A nanobody against Tail protein E

This site on Tail protein E mixes two kinds of chemistry. Its helices and nearby loops present leucine and methionine side chains, bordered by lysines and a strongly acidic stretch of chain. A binder has to cover nonpolar surface while accommodating charged groups that are costly to remove from water. Everything said here about structure and binding comes from computational prediction rather than measurement.

Target sequence: MKKVTLKQGILRGEKRITEIEVRKPLTKQLRGTNLTSLMQLSVDEWCIVLPRITTPKLDKADFATMSAADLLKLSGKALDLMSEDFDEADEEDSEEQGKGEILA

Starting nanobody: QVQLQESGGGLVQAGGSLRLSCAASGTLRNVYYRGWYRQAPGKEREFVAAIFSSGGTLYADSVKGRFTISRDNAKNTVYLQMNSLKPEDTAVYYCAVLERDDEDGGPVSYWGQGTQVTVSS

The two are predicted to dock like this:
């Protein structure tokens, strides 16, 4: 779970909210979405997923007035969190020492 | 600017294997992932596989268990090992990098020029 600081923020009543907590999306939260579109940070697809993984919970009214930059901050963070649960790739070493020895 | 160069495509019989490479020129910064997309004639480009900066991997359902993505950070290169190839895998394969744009928080995408993979029956 990570906080995202929005530049514009969202309005809830008279209060402007600029900090949104984003959770790791699990398979359940991705249902009904197109993976190709999600991997390219599609606005429409991430507007389906983000309500399932945010606190406060985002809704239609929030997205209708949200800046594109704020939406991309949220979806990009969610994509980063999603990657933390994936199986790690095999690393290939091209040199005995140096940068080829990263995260095992 | 980052430029991506694919190699390793070609013609192979069904059941065969190919290994694609994607070398990046320049410095990659704030990468969400590096990966592969493909486009068959008359179809939309589709996601195939990605390796995230964390090392985590993700595959499209159609290739799970047959394709393996890997990386060599010293060579700034990502690989796609494609096994048990089917005619349905015939497509132009594009290397892709999704970077964050730190100025306004928007992402930036880079695409290779593509390499043809043809799987004959």
């Amino acid at each position: 779970m990570k906080k995202v600081t929005l530049k514009q923020g969202i309005l809830r009543g008279e209060k402007r909210i600029t900090e949104i907590e984003v959770r790791k999306p699990l398979t359940k939260q991705l249902r009904g979405t197109n993976l190709t579109s999600l991997m390219q940070l599609s606005v429409d697809e991430w507007c389906i997923v983000l309500p399932r993984i945010t606190t406060p919970k985002l809704d239609k009214a929030d997205f209708a007035t949200m800046s594109a930059a704020d939406l991309l901050k949220l979806s990009g963070k969610a994509l980063d969190l999603m990657s933390e649960d994936f199986d790690e790739a095999d690393e290939e070493d091209s040199e005995e020492q140096g940068k080829g020895e990263i995260l095992a | 600017q980052v430029q991506l160069q694919e190699s390793g495509g070609g013609l192979v019989q069904a059941g065969g294997s190919l290994r694609l490479s994607c070398a990046a020129s320049g410095t990659l910064r704030n990468v969400y992932y590096r990966g592969w997309y493909r486009q068959a004639p008359g179809k939309e480009r589709e996601f195939v596989a990605a390796i995230f900066s964390s090392g985590g991997t993700l595959y499209a359902d159609s290739v799970k268990g047959r394709f393996t993505i890997s990386r060599d950070n010293a060579k700034n290169t990502v690989y796609l090992q494609m096994n048990s190839l089917k005619p349905e895998d015939t497509a132009v394969y594009y290397c892709a990098v999704l970077e964050r744009d730190d100025e306004d928080g928007g992402p930036v995408s880079y695409w290779g020029q593509g390499t043809q993979v043809t799987v004959s029956s």

Numbering is sequential along each chain and follows no antibody scheme. At the start, the binder's Tyr33, Phe47, Phe52 and Leu58 gather around target Met39, while its Tyr32, Leu98 and Pro107 meet target Leu41. CDR2 and part of the framework also engage the acidic stretch. All mutations are in the binder, and each trial builds on the current lead, the best design up to that point.

Trial 1, Ala50→Phe in CDR2, is predicted to impair binding. Alanine only grazes target Met39, whereas the ring rests against it. However, binder Phe47 loses that methionine, and binder Tyr33 and Phe52 lose target Leu79. The added bulk appears to displace its neighbours.

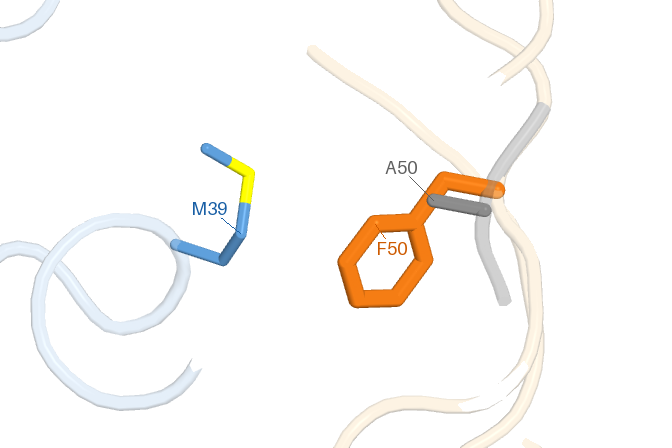
Ala50→Phe beside target Met39, with the old side chain in gray, the new one in orange and the target in blue. Only one of the repeated predictions is pictured each time, with dashes for its possible hydrogen bonds; the discussion ignores those that don't recur across predictions.

In trial 2, Phe52→Tyr makes the nanobody far less likely to bind, by the model. This CDR2 phenylalanine lies against target Met39, Leu79, Ser83 and Phe86, and the tyrosine variant cannot be placed reliably. A snug, largely nonpolar pocket probably offers the hydroxyl neither room nor a suitable hydrogen-bond partner.

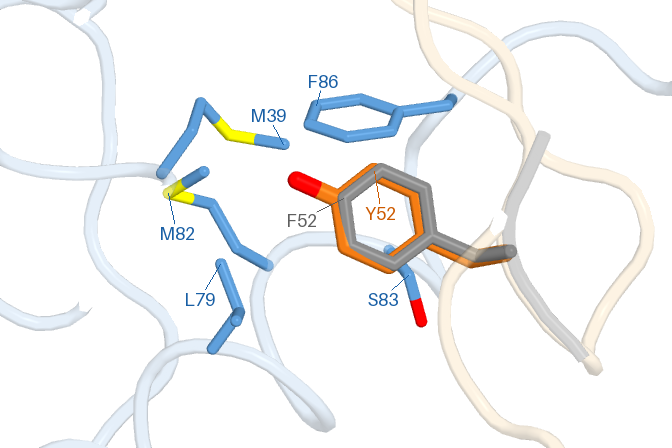
Phe52→Tyr overlaid on the earlier pose, with target Met39, Leu79, Met82, Ser83 and Phe86.

Trial 3, Thr57→Met in CDR2, leaves predicted binding about the same. The hydrogen bond between the binder's main chain and that of target Asp87 survives. Threonine's side-chain bond to that backbone gives way to packing along target Asp87, Glu88 and Ala89, apparently an even trade. Threonine is kept.

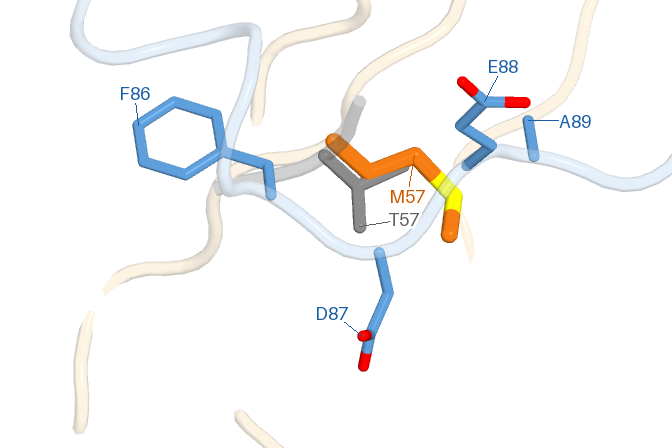
Thr57→Met with target Phe86, Asp87, Glu88 and Ala89.

Leu98→Ser, in trial 4, is expected to reduce affinity sharply. The CDR3 leucine meets target Leu41, and with serine no dependable complex emerges. A short polar side chain presumably cannot replace the close, water-excluding fit of two leucines.

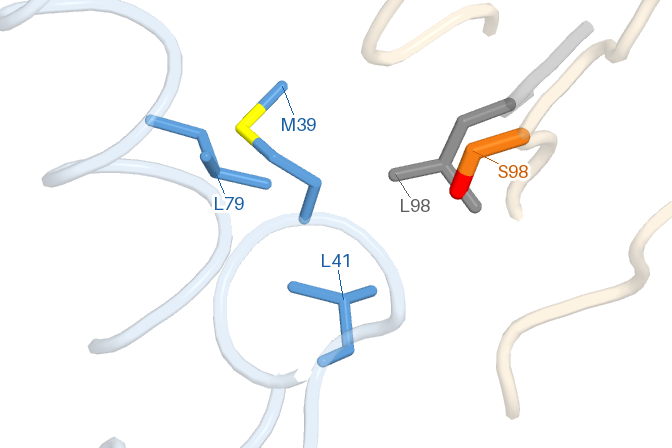
Leu98→Ser with target Met39, Leu41 and Leu79.

Trial 5 combines Tyr33→Val + Leu58→Gly and is predicted to impair binding severely. Tyr33 in CDR1 hydrogen-bonds to the backbone of target Met39 and lies against Met39 and Leu79, while Leu58 in CDR2 touches target Met39 and Phe86. The variant has no trustworthy pose. Stripping away the methionine's surroundings is a likely cause, though the two effects cannot be separated.

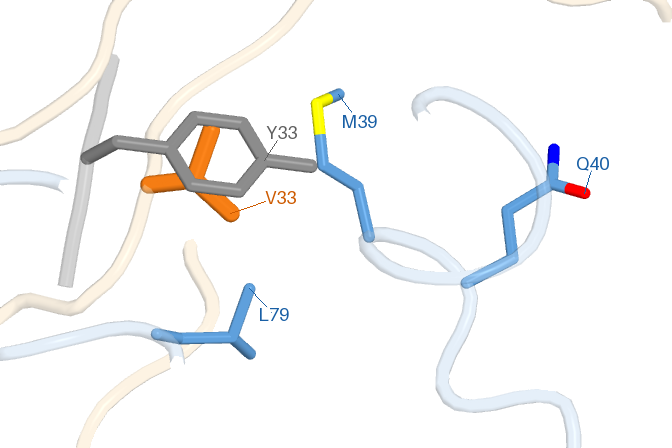
Tyr33→Val with target Met39, Gln40 and Leu79.

With Gly105→Pro in trial 6, expected affinity falls. The CDR3 glycine brushes target Leu72, and proline makes no lasting contact. The binder shifts, gaining some contacts, but its Tyr33 loses both the hydrogen bond to target Met39 and the packing with Leu79. Proline's restricted backbone may reshape the loop, with effects across the interface.

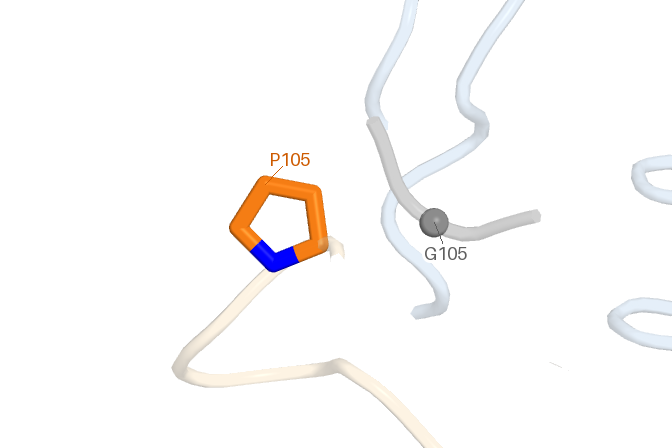
Gly105→Pro, with the old binder overlaid on the new pose.

Trial 7, Ala50→Phe + Ser53→Tyr, gives a design less likely to bind, by the model. The original CDR2 residues make only glancing contact with target Met39 and Leu103, respectively, and the variant's placement is uncertain. Phe50 is already unfavorable alone, and Tyr53 evidently does not rescue it.

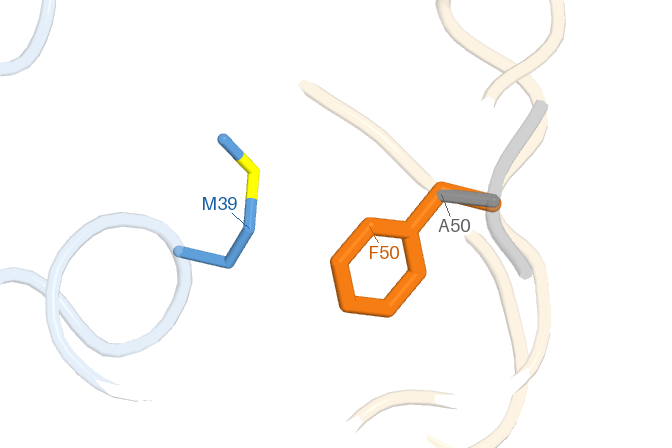
Ala50→Phe with target Met39.

Trial 8, Tyr32→Phe in CDR1, is predicted to improve binding and becomes the current lead. Tyrosine contacts target Leu41, Gly76, Leu79 and Asp80, whereas phenylalanine, in a shifted pose, keeps only Gly76. Binder Gly55 and Thr57 also give up hydrogen bonds to target Ala89 and Asp87. A ring without a hydroxyl may better suit the helix surface left open by glycine, but the contacts alone do not explain the gain.

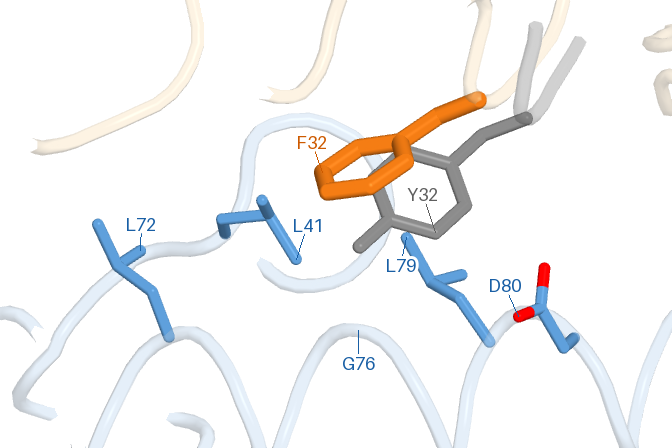
Tyr32→Phe with target Leu41, Leu72, Gly76, Leu79 and Asp80.

In trial 9, Phe32→Met + Tyr33→Trp is expected to reduce affinity greatly. The lead's two rings cover target Gly76 and Met39, with Tyr33 also bonding to the methionine's backbone. No convincing pose remains after the change. Methionine lacks a flat face and tryptophan is larger and has no hydroxyl, so either could be responsible.

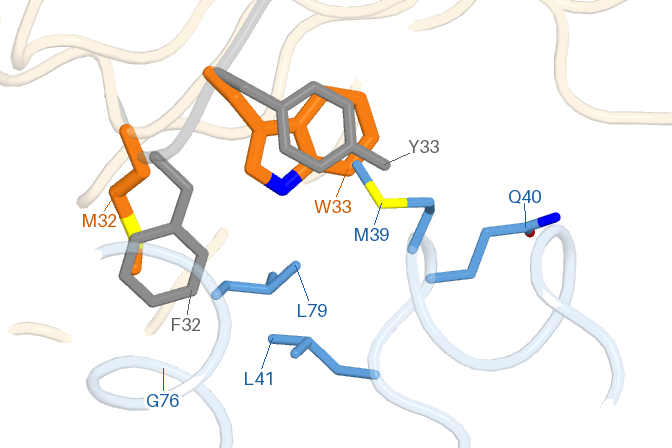
Phe32→Met + Tyr33→Trp overlaid on the earlier pose, with target Met39, Gln40, Leu41, Gly76 and Leu79.

Trial 10 introduces Gly56→Gln, which is predicted to impair binding. The glycine skims target Ser83 and Asp85, whereas glutamine finds no stable partner and the pose moves. This part of CDR2 may need glycine's small size or backbone freedom.

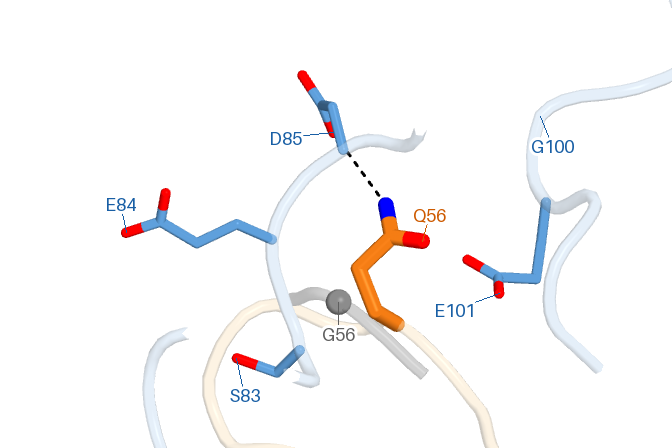
Gly56→Gln with target Ser83, Glu84, Asp85, Gly100 and Glu101.

After Thr57→Ile in trial 11, the model finds binding less likely. In the current lead, threonine lies loosely beside target Ser83 and Asp85. With isoleucine the pose changes, restoring the main-chain bond to target Asp87 and the contact of binder Phe52 with target Phe86. These apparent gains leave the decline unexplained.

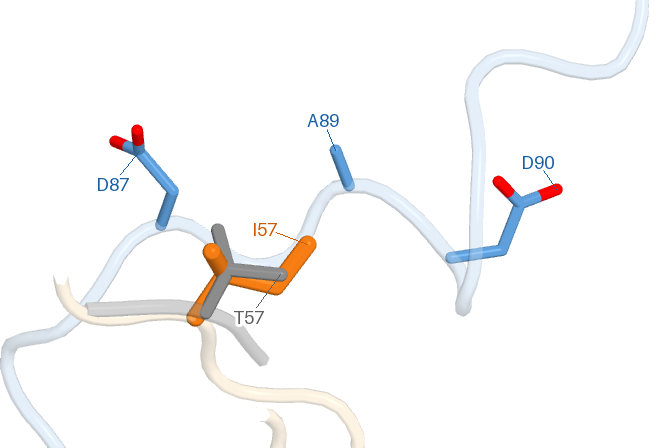
Thr57→Ile with target Asp87, Ala89 and Asp90, the old binder overlaid on the new pose.

Trial 12, Glu103→Asp in CDR3, has little effect on expected affinity and is not retained. Glutamate just reaches target Lys7, and the shorter acid has no persistent contact. The pose shifts and binder Arg100 loses its salt bridge to target Asp80, which suggests that this ion pair contributes little.

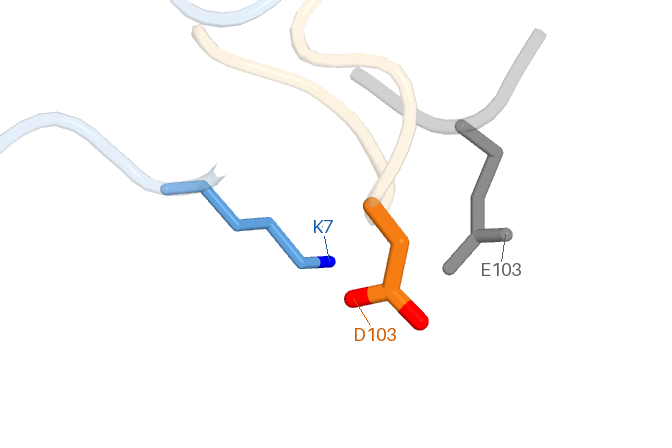
Glu103→Asp with target Lys7.

Gly106→Thr, in trial 13, is expected to enhance affinity and is carried forward. Both residues only brush target Leu72, and the salt bridge from binder Arg100 to target Asp80 again disappears. No new contact at this position accounts for the result. Threonine may restrain CDR3, lowering the cost of ordering the loop on binding.

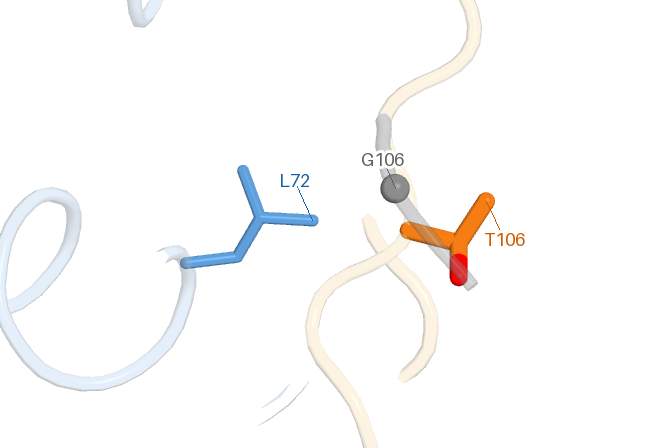
Gly106→Thr with target Leu72.

In trial 14, Pro107→Phe leaves the design about as likely to bind, by the model. Proline rests on target Leu72, and phenylalanine reaches Leu41 as well. The cost of fitting a large ring into CDR3 may offset the extra nonpolar contact, and the current lead stands.

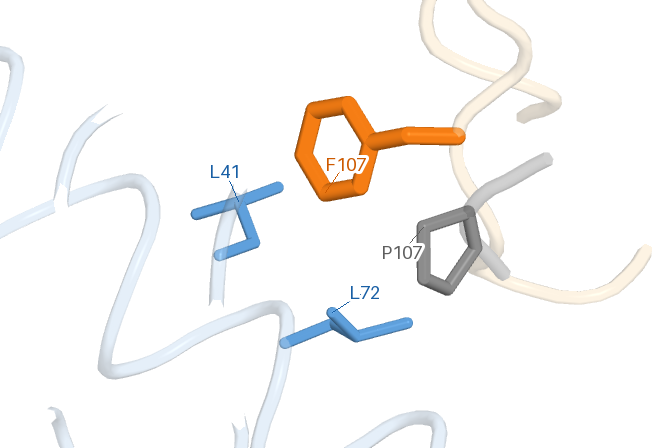
Pro107→Phe with target Leu41 and Leu72.

Trial 15, Thr57→Val + Gly105→Ser, is predicted to impair binding. Position 57 moves its main-chain hydrogen bond from target Glu84 to Asp87, and position 105 swaps a faint contact with target Leu72 for one with Lys73. Several starting contacts return in the shifted pose, but binder Phe32 and Leu58 lose their hold on target Leu79 and Met82, respectively. The return to Asp87 echoes trial 11, although neither mutation can be blamed alone.

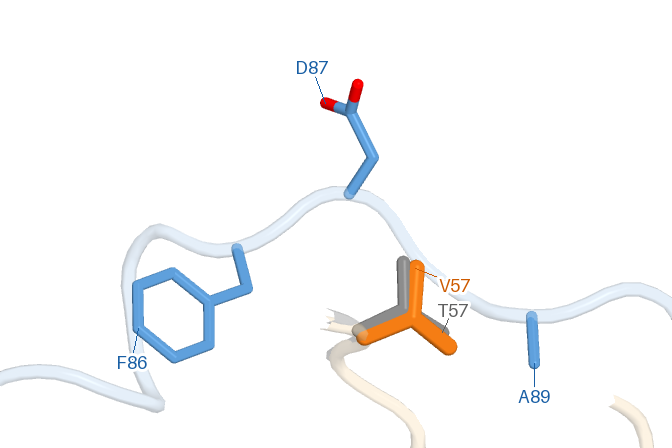
Thr57→Val with target Phe86, Asp87 and Ala89, the old binder overlaid on the new pose.

With Arg100→Asp in trial 16, a reduction in affinity is expected. The CDR3 arginine lightly touches target Leu41, Leu72, Lys73 and Gly76. Aspartate holds none of these, and binder Phe32 loses target Leu79. A short, charged side chain seems poorly matched to this mostly nonpolar patch.

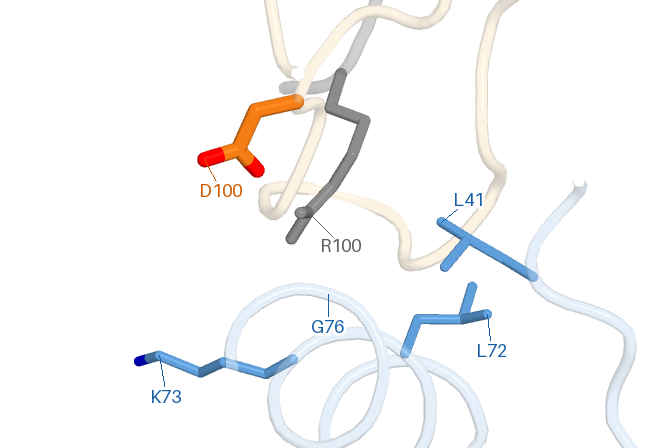
Arg100→Asp with target Leu41, Leu72, Lys73 and Gly76.

Trial 17, Glu103→Ile, makes no appreciable difference to predicted binding. Glutamate now has a marginal contact with target Lys73, and isoleucine has no consistent partner. The position appears peripheral and tolerant, and glutamate stays.

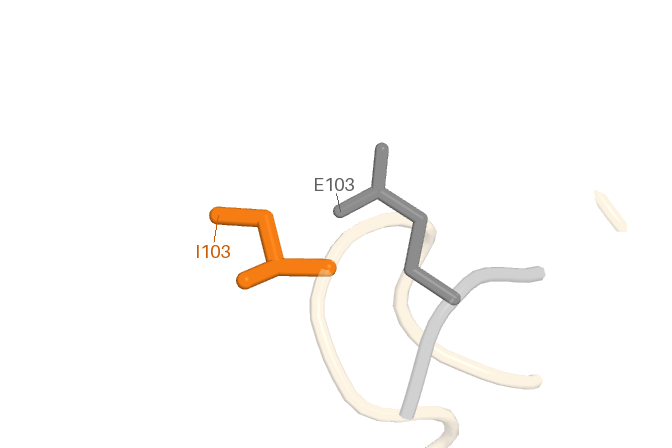
Glu103→Ile, with the old binder overlaid on the new pose.

In trial 18, Arg100→Val + Pro107→Val yields a design more likely to bind, by the model, and it becomes the current lead. Val100 replaces arginine's loose contacts with packing against target Leu72, and Val107 adds target Leu41 to proline's contact with Leu72. Binder Asp102 also settles against target Leu72 and Lys73, and binder Glu103 forms a salt bridge with target Lys7. Compact nonpolar side chains plausibly seat the loop on the leucines, but the credit belongs to the pair.

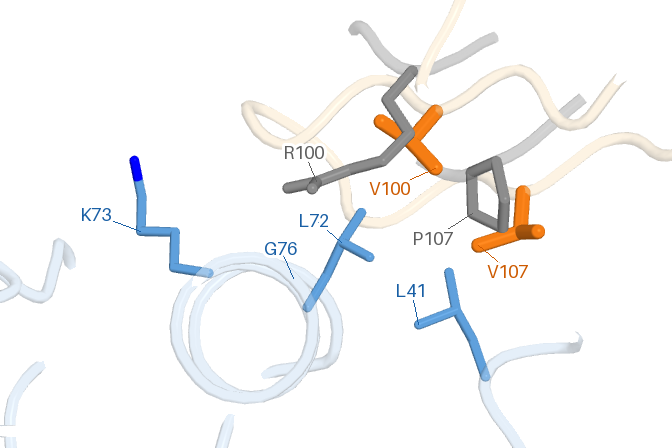
Arg100→Val + Pro107→Val with target Leu41, Leu72, Lys73 and Gly76.

Trial 19, Glu99→Lys, is predicted to impair binding strongly. Neither residue is in sustained contact with the target, yet binder Asp102 loses target Leu72 and Lys73. The effect is presumably indirect: reversing the charge may alter the shape of CDR3 or disfavor its approach to the target's lysines.

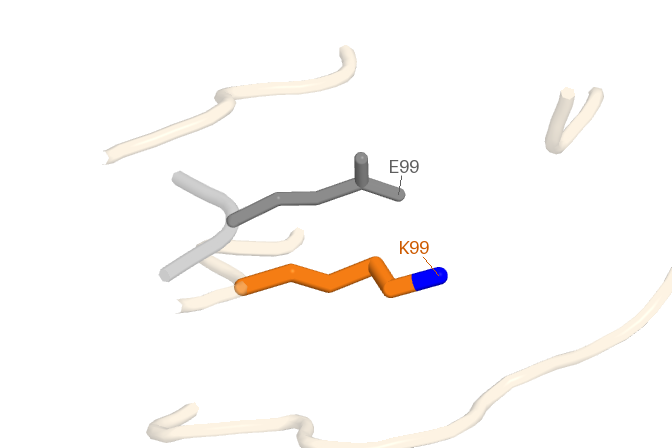
Glu99→Lys in close-up.

The best design overall is that of trial 18, carrying Tyr32→Phe + Arg100→Val + Gly106→Thr + Pro107→Val. Its interface is modelled with confidence, and it is predicted to be far more likely to bind than the starting nanobody.

Final sequence: QVQLQESGGGLVQAGGSLRLSCAASGTLRNVFYRGWYRQAPGKEREFVAAIFSSGGTLYADSVKGRFTISRDNAKNTVYLQMNSLKPEDTAVYYCAVLEVDDEDGTVVSYWGQGTQVTVSS

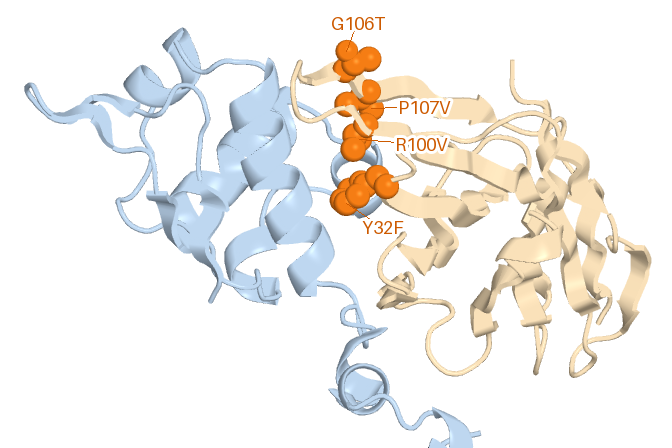
The final complex, with the target in pale blue, the binder in pale orange and the side chains that differ from the start as orange spheres.

The predictions favor a binder that closely covers two adjoining nonpolar patches. Around target Met39, they favor keeping binder Tyr33 with its hydrogen bond to the target backbone, together with the hydrophobic Phe47, Phe52 and Leu58, while framework Tyr37 covers target Thr36 and Gln40. Over target Leu41, Leu72, Gly76 and Leu79, they favor phenylalanine at binder position 32, leucine at 98 and valines together at 100 and 107. Thr106 and Glu99 seem to support this arrangement indirectly.

The predictions disfavor bulk at binder position 50, a ring hydroxyl at 52, serine at 98, lysine at 99 and aspartate at 100, and they support leaving Gly56, Thr57 and Gly105 in place. Extra contacts with the target's acidic stretch bring no computed advantage, and the salt bridge to target Asp80 appears dispensable. Nonpolar fit around the target's methionine and leucines seems to matter more.